# A two-helix minibinder against FUN14 domain-containing protein 1

A phenylalanine on one helix of FUN14 domain-containing protein 1 is the meeting point of both helices of the 92-residue starting binder. The surrounding site is largely hydrophobic, with a charged stretch along the binder's first helix. Every structure and binding effect described here comes from prediction, and none from measurement.

Target sequence: INSGPIAEKYSVATQIAMGGVGGWCVGYLFQRVGKIAATAVGGGFLLLQIANHSGYVQVDWKKVEKDVKKAKKHLKKRADKAAPELNSFIDESTDFVKRNIVISSGFVGGFLLGLAS

Starting binder: SKLIRKIRKVIKIFKGFQADITEIAGDMLKKYPGPSDLIVSILIIITAGVLNLILTAPIITLRIIMKIVRFANAANGEDDDDEEEEEEEEDN

This is the structural model for those sequences.
């Protein structure tokens, strides 16, 4: 009996498993980063509440707002400069997904599992 | 392949953002040197740290994706032309 379909399925299944493991690692990473970022944002908000309540810390919020706007403008300018390369990356990634839908599906599945972990 | 080169370029873009955020935070910290600015200084450090952390996740993701792409190309029996990756990058 020709075992070609079974052997090919195991090779394809191995490829899906590799993509799925990689995806899981990425999903777990994003979950971890999200939790740390949320904790830091919450901690920062708490610091703001303490500053506003105590009155001992003299903070010029108008100066802070101006500096933040300047920083946002600078980063936006850099993001606009990067946009053509990101579009090219998206185009090439789309082609890869279409050619390798099985591995890409494994990655997406693993990613979702990692996020849920 | 072309995708691997694009991934490398996108990684460089994210690393550039990280460097820019670090430089901006350093410059802003110089504007708030006093003990009365302690909370603002702490908030600047936290914000920069969080933003750099958030940018690290895409970078690691792209490195993992690059390994998956190389695996897929090898499994399909396609010519692995990533020898150029082993060569010295052009510095201009």

All mutations are in the binder. Each trial is compared with the parent sequence, the best design so far, which is replaced only when a variant ranks better.

## Trial 1: K to R at position 2, L to I at 62, A to Y at 75

Binder K2 rests on target E92 and L62 on target F89, while A75 has no steady partner. The variant ranks worse. Y75 reaches target S11 and Q15, but R2 only grazes its partner, I62 loses its own, and binder I65 leaves target F107. The hydrophobic losses may outweigh the gain.

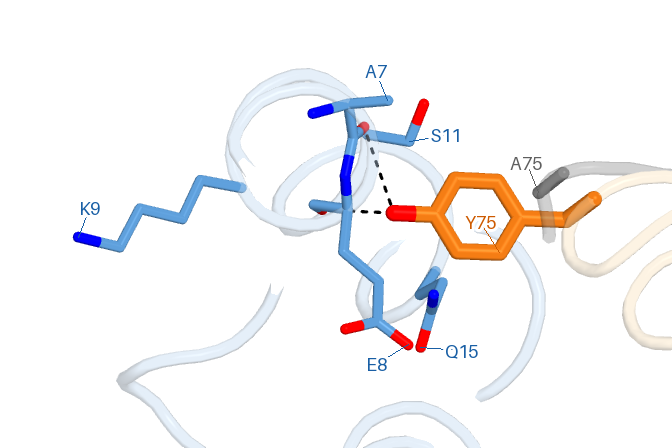
A to Y at position 75 beside target S11 and Q15, with the old side chain gray, the new one orange and target residues blue. Each close-up shows one of several predicted models, with close polar atoms joined by dashes; the text goes by what most predictions agree on, which may be fewer bonds.

## Trial 2: I to M at position 7, M to N at 28, I to S at 68

Binder I7 touches target F89, M28 touches target D67, and I68 lies against target I103 and F107. The predicted effect is strongly negative, and no reliable complex emerges. Replacing two nonpolar side chains with smaller, polar ones is a plausible cause.

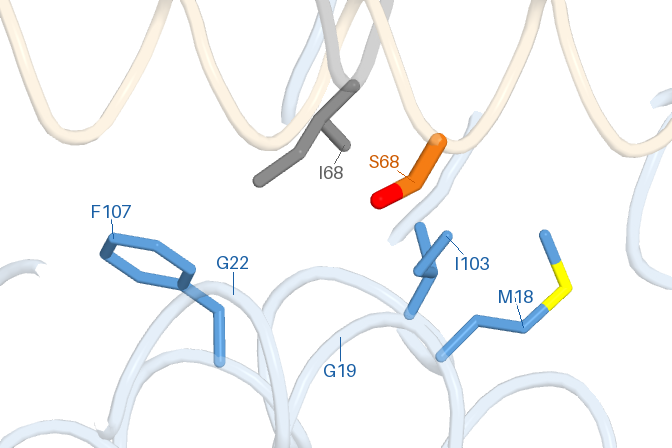
I to S at position 68, with target G22, I103 and F107.

## Trial 3: G to E at position 16, I to W at 65

Binder G16 scarcely reaches target R78, and I65 sits on target F107. The pair is inferior by the score. Yet E16 forms a salt bridge with R78, and W65 spreads across target F89, F96, V97 and F107. Binder I42 loses target L47, so the bulky ring may shift the helix.

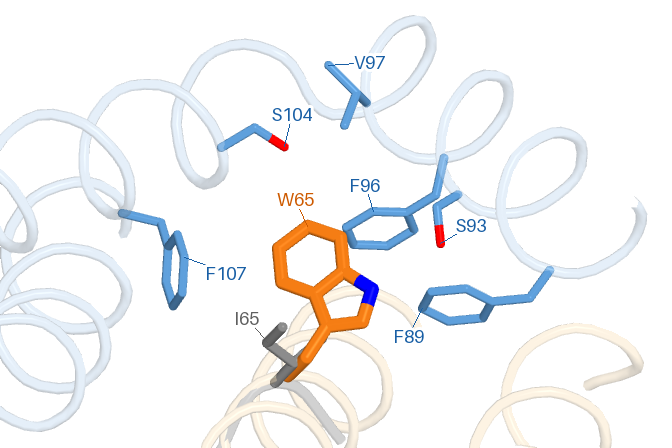
I to W at position 65 among target F89, F96, V97 and F107.

## Trial 4: A to S at position 57, L to F at 62

In the second helix, A57 nestles against target L29 and F30, and L62 meets target F89. These mutations are predicted to be harmful. Both new residues keep the same partners, so contacts offer no explanation, although a serine hydroxyl may suit these nonpolar surroundings poorly.

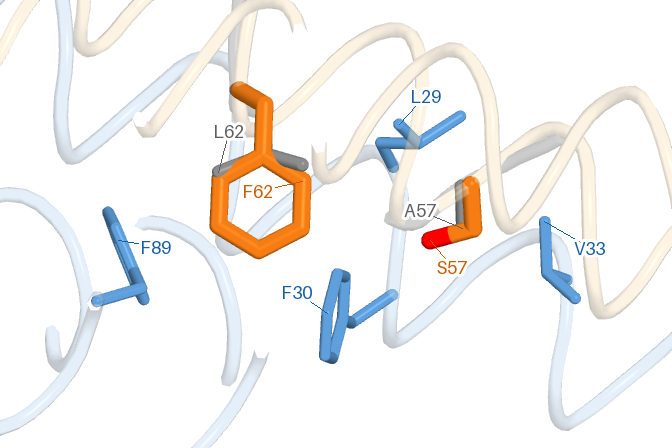
A to S at position 57 and L to F at 62, with target L29, F30 and F89.

## Trial 5: I to M at position 39, T to V at 61

Binder I39 contacts target A51 and V57, and T61 contacts target V26. The result ranks worse. V61 keeps its partner, but M39 trades V57 for target L47, and binder V40, L43 and L53 each lose a contact. The flexible methionine may seat this end of the helix less well.

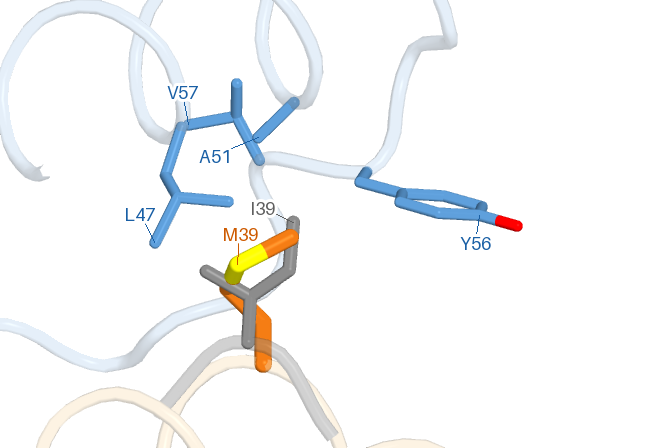
I to M at position 39 near target L47, A51 and V57.

## Trial 6: F to W at position 17, I to Y at 54, F to L at 71

Binder F17 lies across target L75, R78 and A79, I54 brushes target V33 and A37, and F71 touches target M18. This combination is far inferior by the score, and its placement on the target is uncertain. The larger side chains at 17 and 54 may crowd the interface.

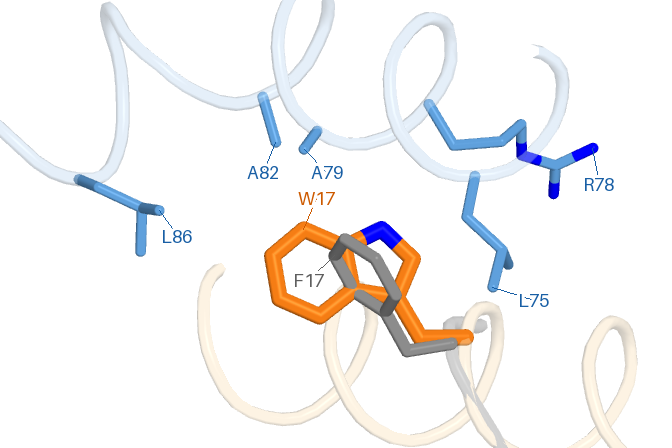
F to W at position 17, with target L75, R78 and A79.

## Trial 7: G to D at position 16, A to M at 57

Binder G16 sits at the edge of target R78, and A57 against target L29 and F30. The predicted effect is negative. D16 pairs with R78 and M57 adds target V33, while binder V40 loses target V64. As in trial 3, a new salt bridge does not suffice, perhaps because the accompanying bulk disturbs packing.

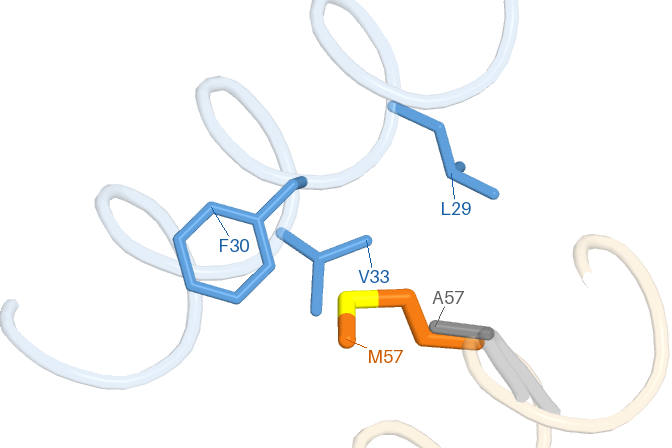
A to M at position 57 beside target L29, F30 and V33.

## Trial 8: Y to F at position 32, V to I at 40

In the binder's loop, Y32 leans on target K63 and V64 and hydrogen-bonds to target D67. Binder V40 touches target V59 and V64. The mutations are predicted to be harmless but bring no clear gain, so the parent sequence stays. Both retain their packing while the hydrogen bond disappears, suggesting that the hydroxyl is dispensable in this combination.

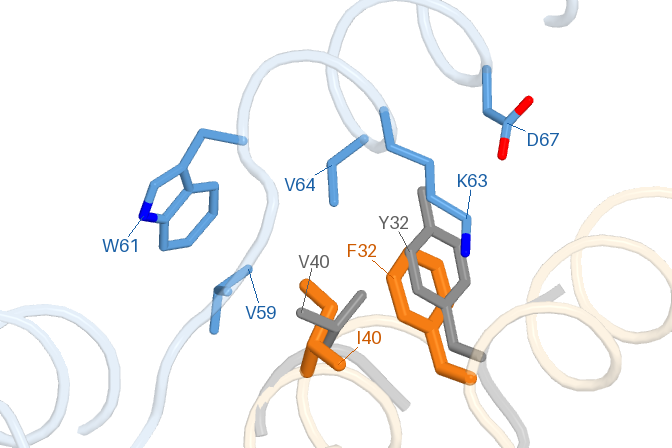
Y to F at position 32 and V to I at 40, with target V59, K63, V64 and D67.

## Trial 9: V to L at position 10, A to G at 57

Binder V10 fits against target L86 and F89, and A57 against target L29 and F30. The variant ranks below the parent sequence. L10 adds target E85, but G57 keeps only a faint touch on L29, and binder L53 loses target V33. Glycine removes a packing methyl group and tends to loosen helices, either of which could contribute.

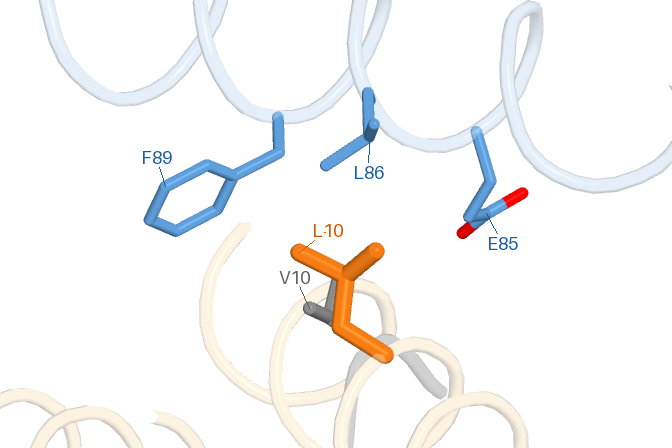
V to L at position 10 beside target E85, L86 and F89.

## Trial 10: F to M at position 17, P to G at 58

Binder F17 covers target L75, R78 and A79, whereas P58 makes no lasting contact. The ranking is essentially unchanged, and neither mutation is kept. M17 holds R78 and A79 without L75, and G58 remains unengaged. A long nonpolar side chain seems able to stand in for the ring.

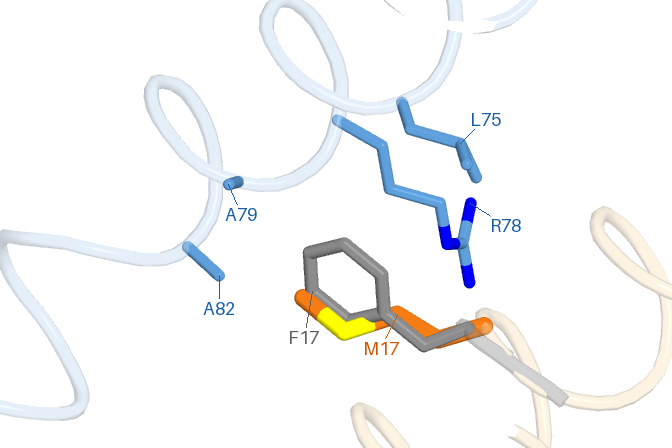
F to M at position 17, with target L75, R78 and A79.

## Trial 11: A to P at position 57, L to Y at 62

The original partners are target L29 and F30 for binder A57, and target F89 for L62. The design ranks far worse, with no dependable bound arrangement. Proline lacks the amide hydrogen a helix needs, and a second one directly before binder P58 may distort the backbone. The tyrosine may also contribute.

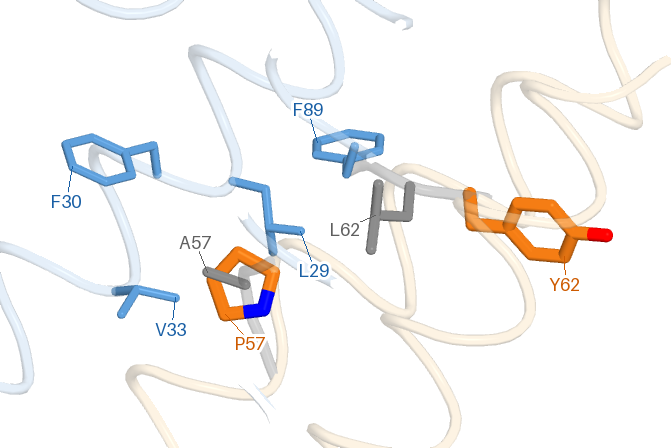
A to P at position 57 and L to Y at 62, with target L29, F30 and F89.

## Trial 12: F to G at position 17, M to W at 28

Binder F17 spans target L75, R78 and A79, and M28 lies on target D67. The pair is predicted to be very harmful. W28 adds target V68, but G17 hardly reaches R78, and binder I21 and I24 both lose L75. The nonpolar cluster around that leucine appears to unravel, whether through the vacancy at 17 or the bulk at 28.

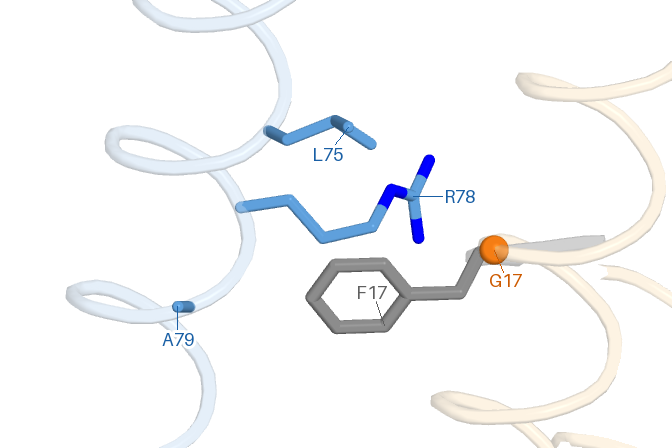
F to G at position 17, facing target L75, R78 and A79.

## Trial 13: I to L at position 39, I to L at 64, N to Y at 76

Binder I39 meets target A51 and V57, I64 meets target G22 and V26, and N76 hydrogen-bonds to target N100. By the score, the variant is inferior. L39 gains target L47 and L48, but binder L43 loses L47, L64 loses V26, and Y76 forfeits the hydrogen bond. These losses probably cost more than L39 returns.

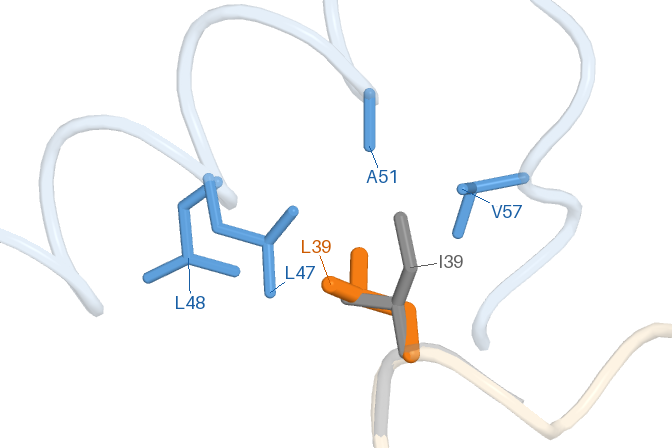
I to L at position 39 among target L47, L48, A51 and V57.

## Trial 14: F to H at position 71, A to W at 72

Binder F71 rests on target M18, and A72 on target F96. Together the mutations have a negative predicted effect. H71 keeps M18, while W72 adds target Y10, Q15 and a hydrogen bond to N100. The richer contacts do not explain the decline, though histidine may be too polar a neighbour for methionine.

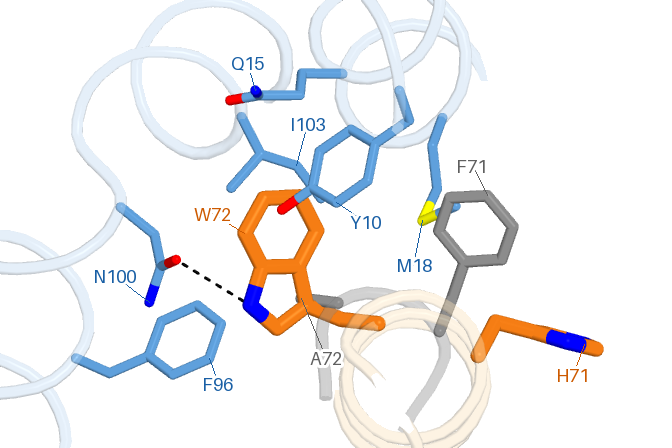
F to H at position 71 and A to W at 72, with target Y10, Q15, M18, F96 and N100.

## Trial 15: K to L at position 6, I to M at 68, F to L at 71

Binder K6 forms a salt bridge with target E85 and a hydrogen bond to S88, and also touches target F89 and E92. Binder I68 contacts target I103 and F107, and F71 contacts target M18. The variant ranks worse. Packing partners persist, but leucine cannot make lysine's polar bonds, whose loss is a likely cause.

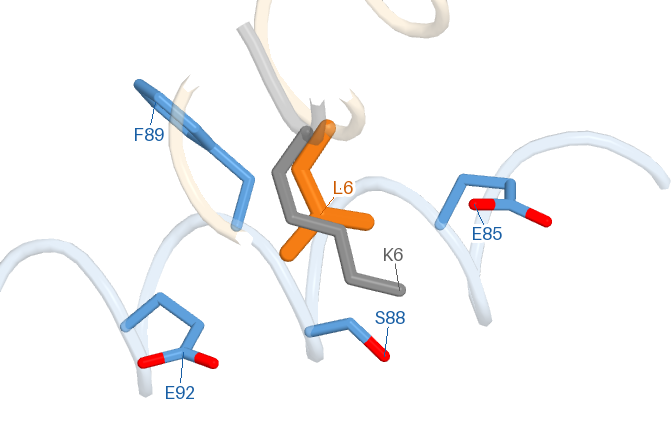
K to L at position 6 beside target E85, S88, F89 and E92.

## Trial 16: K to P at position 2, A to V at 75

Binder K2 touches target E92, and A75 lacks a stable partner. The predicted effect is positive, and this variant becomes the parent sequence. V75 settles against target Y10 and Q15, while P2 only skims E92. Valine may fit this edge better than the tyrosine of trial 1, and proline can suit the start of a helix, but their contributions cannot be separated.

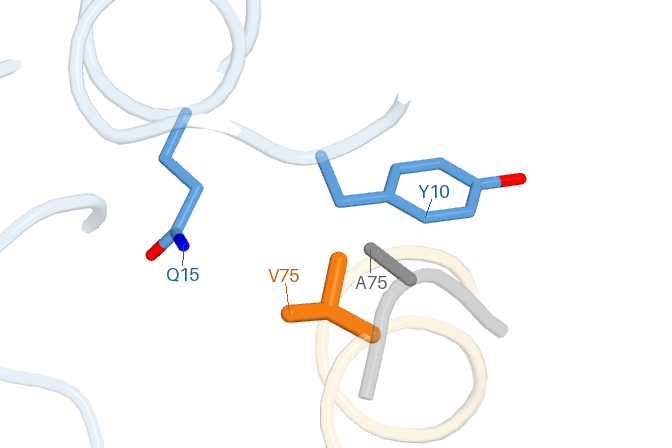
A to V at position 75 beside target Y10 and Q15.

## Trial 17: L to M at position 3, I to R at 11, A to K at 74

Binder L3 lies against target F89, E92 and F96, while I11 and A74 have no steady partners. The variant is superior by the score, and all three mutations are kept. M3 adds target S93, K74 grazes target Y10, and R11 stays free. Binder I68 gains target G22, although K6 and I7 lose F89. Methionine's reach and a more polar outer surface may both help.

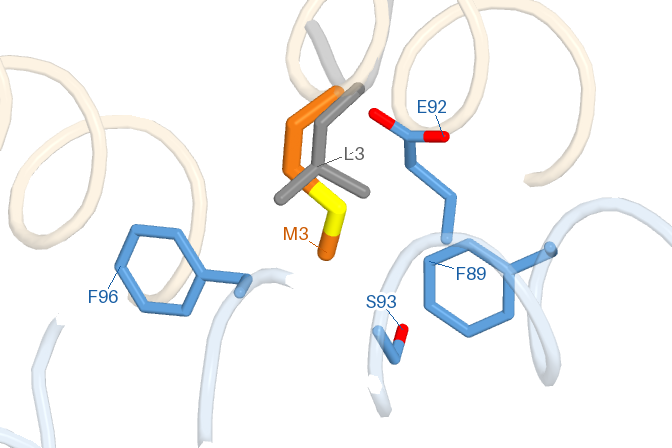
L to M at position 3 among target F89, E92, S93 and F96.

## What the target wants from a binder

The best design comes from trial 17 and carries P2, M3, R11, K74 and V75. It ranks far better than the start, and its interface is predicted with confidence.

Final binder: SPMIRKIRKVRKIFKGFQADITEIAGDMLKKYPGPSDLIVSILIIITAGVLNLILTAPIITLRIIMKIVRFANKVNGEDDDDEEEEEEEEDN

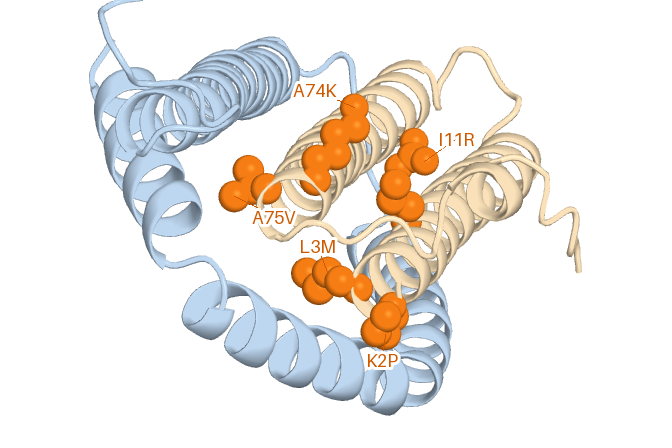
The final complex, with the target pale blue, the binder pale orange and the changed side chains as orange spheres.

The predictions favor a long, continuous nonpolar face. Binder M3, V10 and L62 surround target F89, while F17, I21 and I24 cover target L75. Position 17 appears to need a substantial side chain, such as phenylalanine or methionine. Along the second helix, mostly mid-sized aliphatic residues run from I39 and V40 to I64, I65 and I68. Alanine remains the preferred residue at 57, and valine suits the edge at 75.

The favored designs also keep polar anchors: binder K6 to target E85 and S88, D20 to target R78, K31 to target D67, and N76 to target N100.

The predictions argue against added tryptophans, glycine at 17, proline at 57, and polar replacements within the hydrophobic face. Because mutations were always tried in combination, each preference is an inference. Extra contacts alone are a poor guide, since several variants gain them and still rank worse.